Substitutions in a nanobody against a bacterial DUF3303 family protein

The target, a DUF3303 family protein: MRFLMHISLPVQKFNEAVRDGTAGQKMNRILDDARPEAAYFCAKDGKRGGYLVVNLTDASEMPRYAEPWFLHFDATVEFMPAMTPQDLQRAGLDQIAQRWA

The starting nanobody, numbered sequentially along its chain: QVQLVESGGGSVQAGGSLRLSCVASGDTSNIFVMGWFRQAPGKEREGVAALVIESGRTYYADSVKGRFTVSLDNAKNTVYLQMNSLKPEDTALYYCAALEWYAGNYLIPEDYDYWGQGTQVTVSA

Here is the predicted structure of the unmutated complex.
């Protein structure tokens, strides 16, 4: 199952990692371990962060993807189930709508 | 700044073996991946192999899988490319390269930050 991960990095904690020169190494290790389908870094609400697309088959896999961000950066991490256009097509939206008409 | 120096190139008959070496020097603390690339005459530079320094994870182009092995000697800041079962189509100028950041594909030459001058490998029929 595909998930969109939203990662938000506390400004102070990330500043500490930049200043001591460890931010890049920490991020490289996390990304290389996770091997996300896609990764985009952006600022949101004035905080550094990003979005990763990952594939999980079981809820017990969530700590593998989240804990590195928690432990290295005290980040907040949100998981959102995500659909491709093909997934949405397979959901049978027209049939669902008829049932609730 | 990082300097990369390749060695170990030469001429060999088809079916033979060579081992390339790449010594990294300078400020190597930020190197995340070491890669091997090659360029045959009249062709574009292509990825051959890559190794992630901390994890030891390796990646290979399909054309060399099972024949080439990339390895690292951390104590000497040296990465190796062991090339076995060489073919004439392996004839190329081989480059060592270093990458400081995660990439989805480590065999893309345009992503690499530092490059060596290259060492020639010639495989005769």
């Amino acid at each position: 199952m595909r998930f969109l991960m939203h990662i938000s990095l506390p400004v102070q904690k990330f500043n500490e990692a930049v200043r001591d020169g460890t931010a890049g190494q920490k991020m490289n290790r996390i990304l290389d371990d996770a091997r996300p389908e896609a990764a985009y870094f952006c600022a949101k609400d004035g905080k550094r962060g990003g979005y990763l697309v990952v594939n999980l088959t079981d809820a017990s896999e969530m700590p593998r993807y989240a804990e590195p961000w928690f432990l290295h950066f005290d980040a907040t991490v949100e998981f959102m189930p995500a659909m491709t256009p093909q997934d949405l097509q397979r959901a049978g939206l027209d049939q669902i709508a008829q049932r609730w008409a | 700044q990082v300097q990369l120096v390749e060695s170990g190139g030469g001429s060999v008959q088809a079916g033979g073996s060579l081992r390339l070496s790449c010594v990294a020097s300078g400020d190597t603390s930020n190197i995340f991946v070491m890669g091997w690339f090659r360029q045959a005459p009249g062709k574009e530079r292509e990825g051959v192999a890559a190794l992630v320094i901390e994890s030891g994870r390796t990646y290979y182009a399909d054309s060399v899988k099972g024949r080439f092995t990339v390895s690292l000697d951390n104590a000497k800041n040296t990465v190796y490319l062991q090339m076995n079962s060489l073919k004439p189509e392996d004839t190329a100028l081989y480059y060592c390269a270093a990458l400081e950041w995660y990439a989805g594909n480590y065999l893309i030459p345009e992503d690499y930050d530092y490059w060596g001058q290259g060492t020639q490998v010639t495989v005769s029929a």

Every structure and binding outcome here was computed rather than measured.

(1) The binder with S29→A + R57→K + Y102→L was a far weaker predicted hit than its parent, the starting design. In the parent, R57 formed a salt bridge with target D32, Y102 lay against target N28, L31 and D32, and S29 had no steady partner. The mutant could not be placed reliably, so I could only suspect the loss of the arginine or the ring.

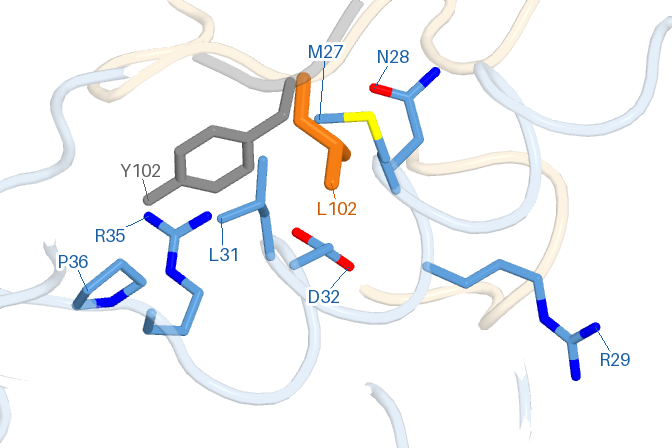
Y102→L is laid onto the parent's pose near target N28, L31 and D32, with the old side chain gray, the new one orange and target residues blue. Throughout, dashed lines are the polar contacts of just the one model drawn; the text goes by what most predictions agree on, which may be fewer bonds.

(2) The outcome of F32→G + W101→S was a large predicted loss of binding. Binder F32 had rested on target N28 and D32, and W101 on target G24. Removing both rings plausibly cost contact surface, but no dependable pose emerged to confirm that.

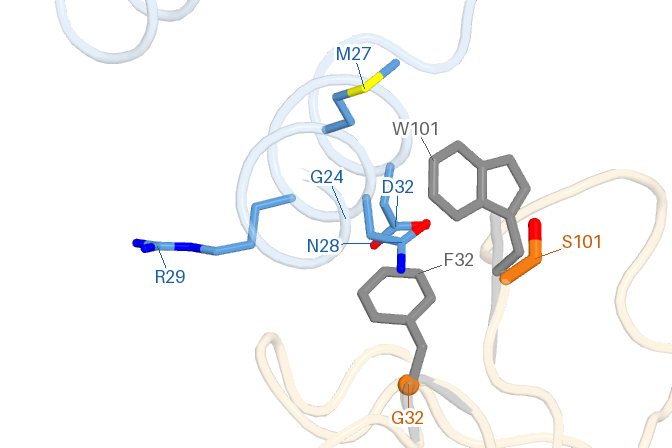
F32→G + W101→S is laid onto the parent's pose beside target G24, N28 and D32.

(3) Against the parent, F32→L + E54→D was predicted to make a poorer binder. Binder E54 had formed a salt bridge with target R29, which the shorter aspartate might have struggled to reach. The mutant's placement was uncertain, though, and I could not separate that effect from the leucine's.

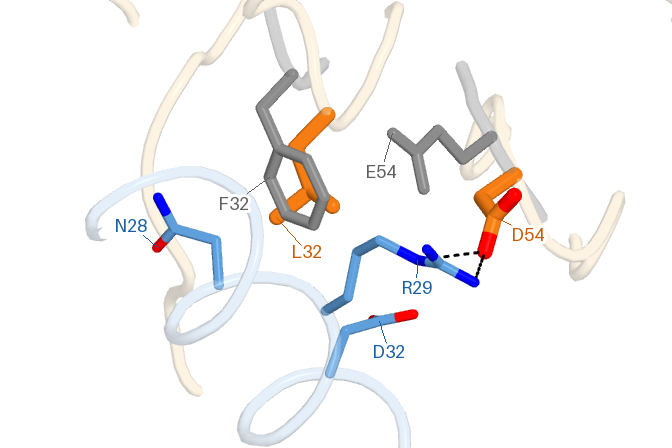
F32→L + E54→D is shown with target N28, R29 and D32.

(4) Honestly, the F32→Y + A103→E + Y106→W mutant looked like a long step backward in the predictions. It removed the Y106 hydroxyl from a hydrogen bond with target D32, enlarged binder F32, and put a charge where A103 had grazed target R35. Without a trustworthy pose, the cause stayed open.

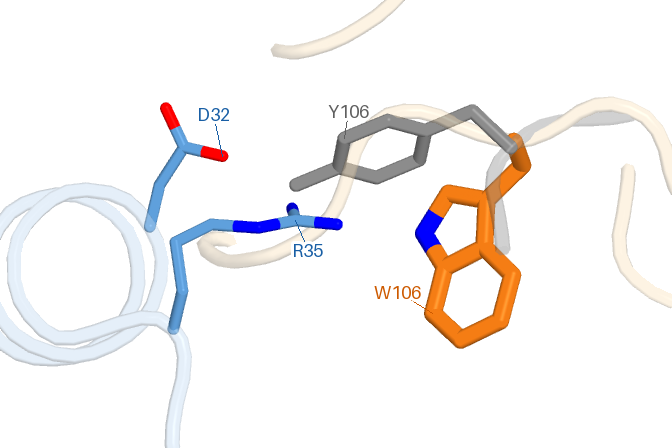
Y106→W is laid onto the parent's pose near target D32 and R35.

(5) The computed effect of S29→T + G104→Q on binding was favorable. In CDR3, Q104 kept glycine's backbone hydrogen bond to target R35 and added a side-chain bond to the backbone of target P36, although binder Y59 lost its hold on R35. T29 still had no steady partner, so glutamine's polar reach seemed the likelier explanation. This mutant became the parent.

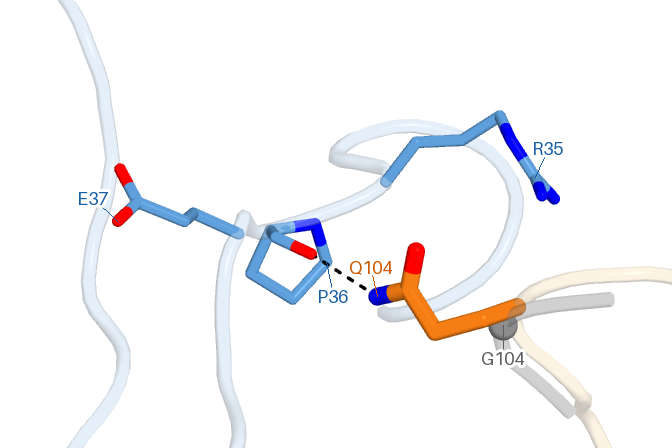
G104→Q is shown with target R35, P36 and E37.

(6) Once Y59→F + Y102→R was introduced, the modelled interaction weakened sharply. Binder Y59 had only brushed the target, whereas the Y102 ring had lain across target L31, D32 and R35. No reliable pose was found, but trading that ring for a positive charge near a target arginine was a plausible liability.

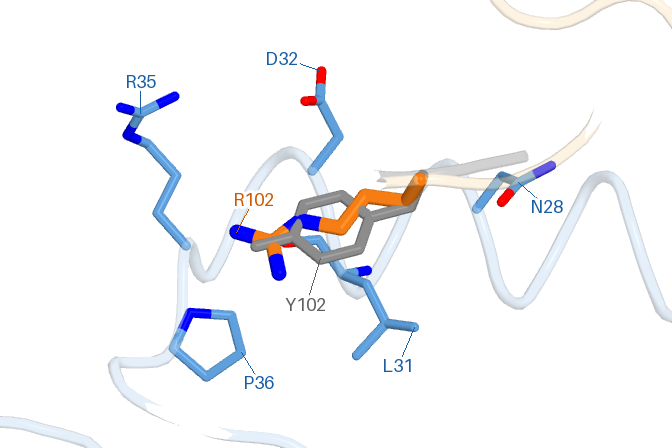
Y102→R is shown with target L31, D32 and R35.

(7) The binder with V52→A + S55→D was a weaker predicted hit than the parent. Both CDR2 positions faced target D32. Alanine gave up most of valine's contact with it, and D55 brought a negative charge close to its carboxylate. Lost packing, repulsion or both could have been responsible.

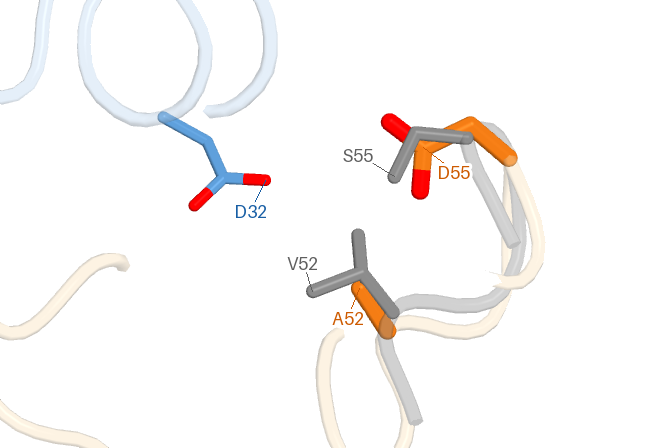
V52→A + S55→D is shown with target D32.

(8) The outcome of S55→A + Y106→S was a predicted loss of binding. Binder position 55 skimmed target D32 before and after, but S106 lost tyrosine's hydrogen bond to that residue and found no steady replacement. Binder Y59 regained its bond to target R35, while binder R57 came near that same positive charge. I inferred that serine was too short at 106.

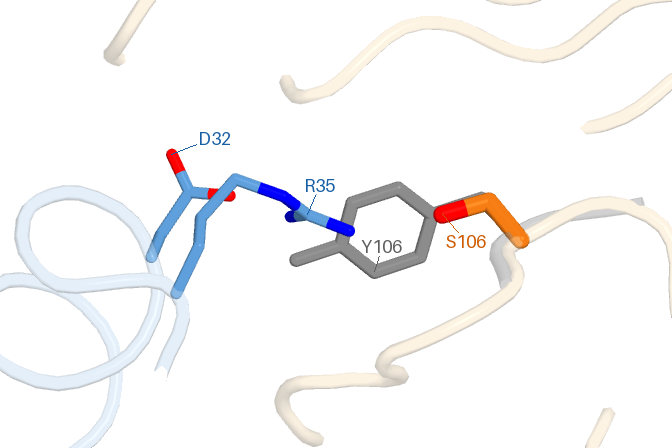
Y106→S is shown with target D32 and R35.

(9) Against the parent, F32→L + E54→Y + Y102→F was predicted to make a better binder. Y54 exchanged the salt bridge with target R29 for hydrogen bonds to target D32 and the backbone of R29 and D33, its ring lying along the helix. L32 added contact with target R29, and F102 with target P36. Binder T29 and A103 gained backbone bonds to target Q25 and R35, respectively, while W101 left target G24. The broader fit probably outweighed the losses, and all three substitutions went forward, with none singled out.

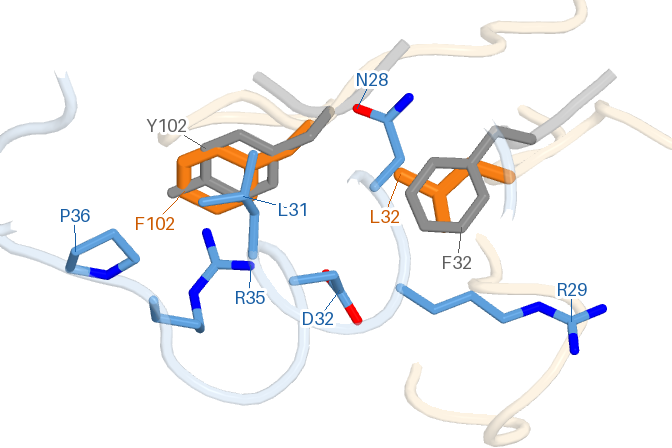
F32→L + Y102→F is shown with target N28, R29, L31, D32 and P36.

(10) The F102→R + Y106→R mutant looked, in the predictions, like a major setback. Both rings had pressed against target D32, so arginines might have seemed natural partners for that acid. Yet the mutant had no convincing pose. Perhaps charge could not replace flat aromatic surfaces, especially with target R35 nearby.

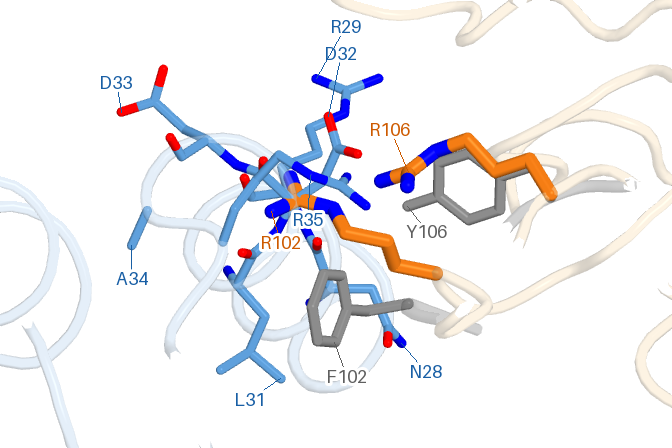
F102→R + Y106→R is laid onto the parent's pose near target L31, D32 and R35.

(11) The computed effect of T29→Y + W101→H on binding was favorable. In CDR1, Y29 retained the backbone bond to target Q25, added another hydrogen bond to it, and settled against target T22 and Q25. Binder position 101 only grazed target N28 either way, and R57 lost its bond to the backbone of target D32. Tyrosine's longer reach looked like the main gain, and both substitutions entered the parent.

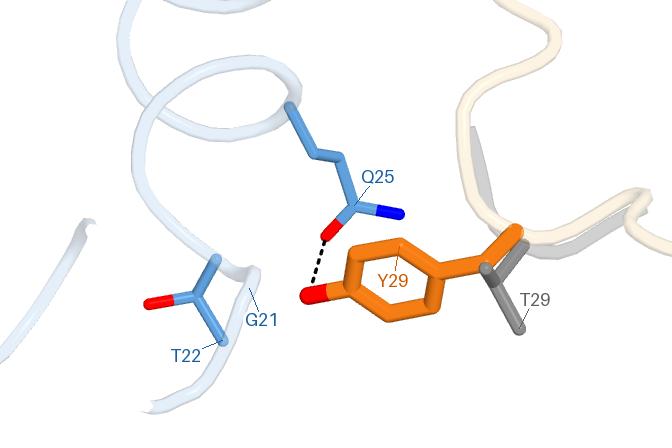
T29→Y is shown with target G21, T22 and Q25.

(12) Once Y29→S + H101→W + F102→Y was introduced, the modelled interaction weakened. S29 kept only the backbone bond to target Q25. W101 gained packing against target N28, and Y102 a hydrogen bond to the backbone of target P36, but those additions apparently did not make up for the missing CDR1 ring.

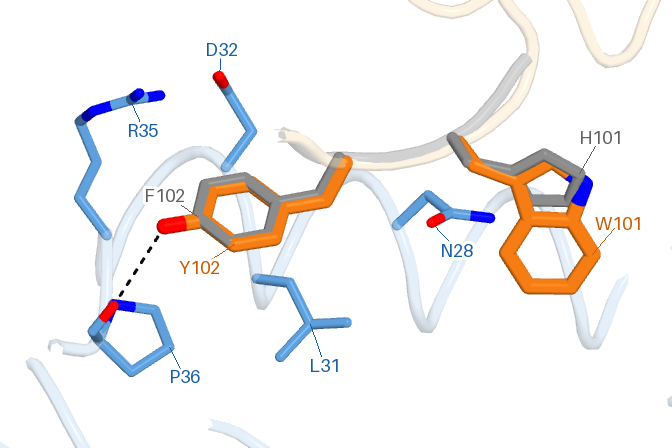
H101→W + F102→Y is shown with target N28, L31, R35 and P36.

(13) The binder with H101→W + F102→Y + Q104→G was a weaker predicted hit than the parent. Contacts at binder positions 101 and 102 were essentially unchanged, while G104 lost the bond to target P36 and Y59 recovered its bond to target R35. This mirrored mutant 5 and supported glutamine at 104, again without isolating it.

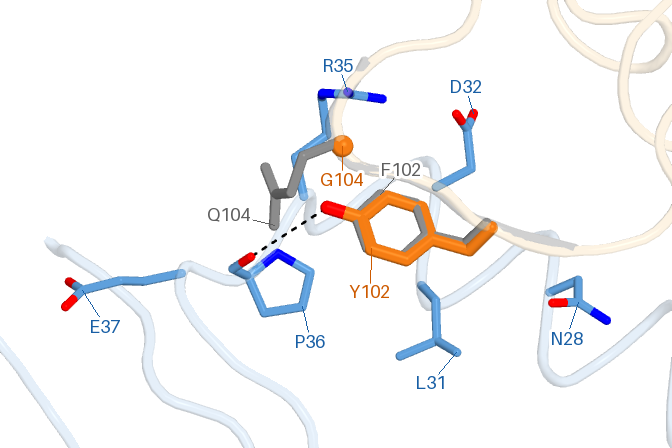
F102→Y + Q104→G is shown with target L31, R35, P36 and E37.

(14) The outcome of E100→Y + F102→V was a large predicted loss of binding. E100 had bonded to target N28 through its backbone, which tyrosine could in principle also do. Valine, however, seemed too small to span target L31, D32, R35 and P36 as F102 had. That remained a guess, because the mutant's pose was unresolved.

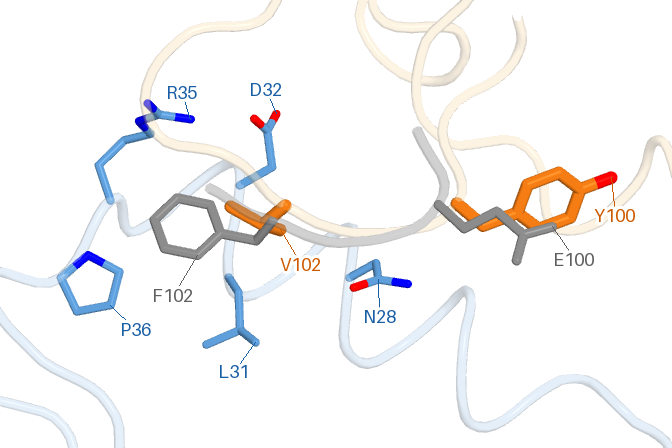
E100→Y + F102→V is shown with target N28, L31, D32, R35 and P36.

(15) Against the parent, Y29→S + L32→F + Y54→E was predicted to make a much poorer binder. Binder F32 touched the same residues as leucine, and E54 restored the salt bridge with target R29. But both tyrosines' hydrogen bonds vanished, and CDR3 lost contacts with target R35 and P36. The salt bridge seemed a poor exchange for all that.

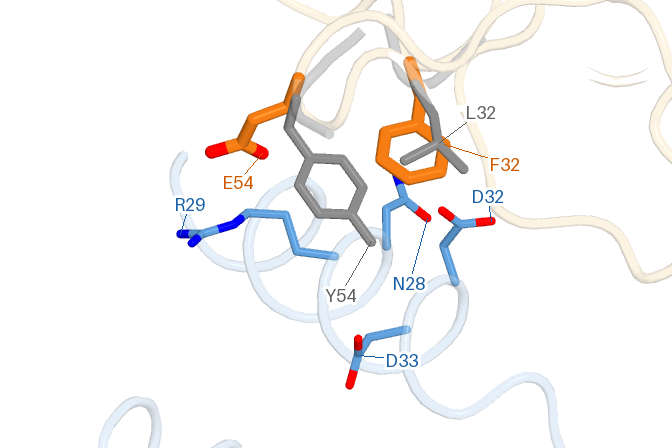
L32→F + Y54→E is shown with target N28, R29, D32 and D33.

(16) Frankly, the Y29→S + L32→Y + Y54→E mutant looked like a big step backward in predicted binding. Binder Y32 made hydrogen bonds to target D32 and the backbone of N28, and E54 engaged target Q25 and R29. However, S29 had no steady contact, and binder R57 lost its salt bridge. New polar contacts did not rescue the removal of the tyrosines at 29 and 54.

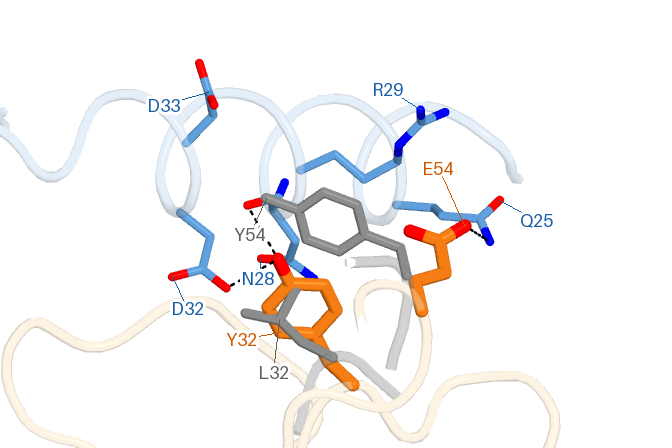
L32→Y + Y54→E is shown with target Q25, N28, R29 and D32.

(17) The computed effect of L32→H + R57→K on binding was strongly unfavorable. H32 lost leucine's contact with target R29, and K57, although still positive, did not keep the salt bridge with target D32. Binder Y54 also let go of target D32, and Y29 of target T22. Arginine's broad, forked tip may have mattered beyond its charge, but the histidine could equally have disturbed the fit.

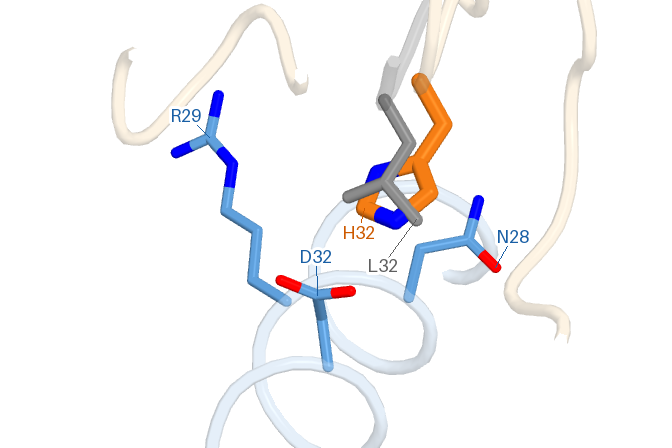
L32→H is shown with target N28, R29 and D32.

The best design was mutant 11, which carried S29→Y + F32→L + E54→Y + W101→H + Y102→F + G104→Q and was predicted to bind far better than the start, with a confidently modelled interface.

Its sequence: QVQLVESGGGSVQAGGSLRLSCVASGDTYNILVMGWFRQAPGKEREGVAALVIYSGRTYYADSVKGRFTVSLDNAKNTVYLQMNSLKPEDTALYYCAALEHFAQNYLIPEDYDYWGQGTQVTVSA

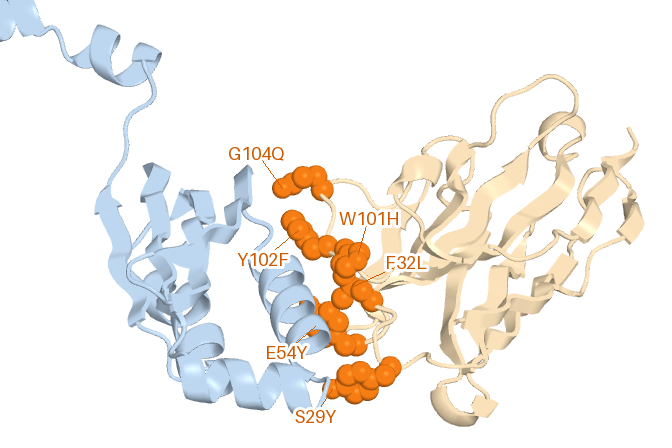
The final complex is shown with the target pale blue, the binder pale orange and the side chains that differ from the start as orange spheres.

So what did this target want? The predictions favored a binder that surrounded target D32, with arginine at 57 for a salt bridge, tyrosines at 54 and 106 for packing and hydrogen bonds, and leucine at 32 against the helix. They favored an aromatic ring at 102, phenylalanine in the best design, covering target L31, D32, R35 and P36. At the edges, they preferred tyrosine at 29, reaching target T22 and Q25, and glutamine at 104, reaching the backbone of target P36. The CDR3 backbone supplied further bonds to target N28 and R35.

The predictions disfavored mutants with a nonaromatic residue at 102, a replacement for Y106, lysine at 57, or an acid at 55 beside target D32. Because substitutions always came in groups, each preference was an inference, but together they pointed toward side chains that both packed and hydrogen-bonded, and away from giving up a ring just to match a charge.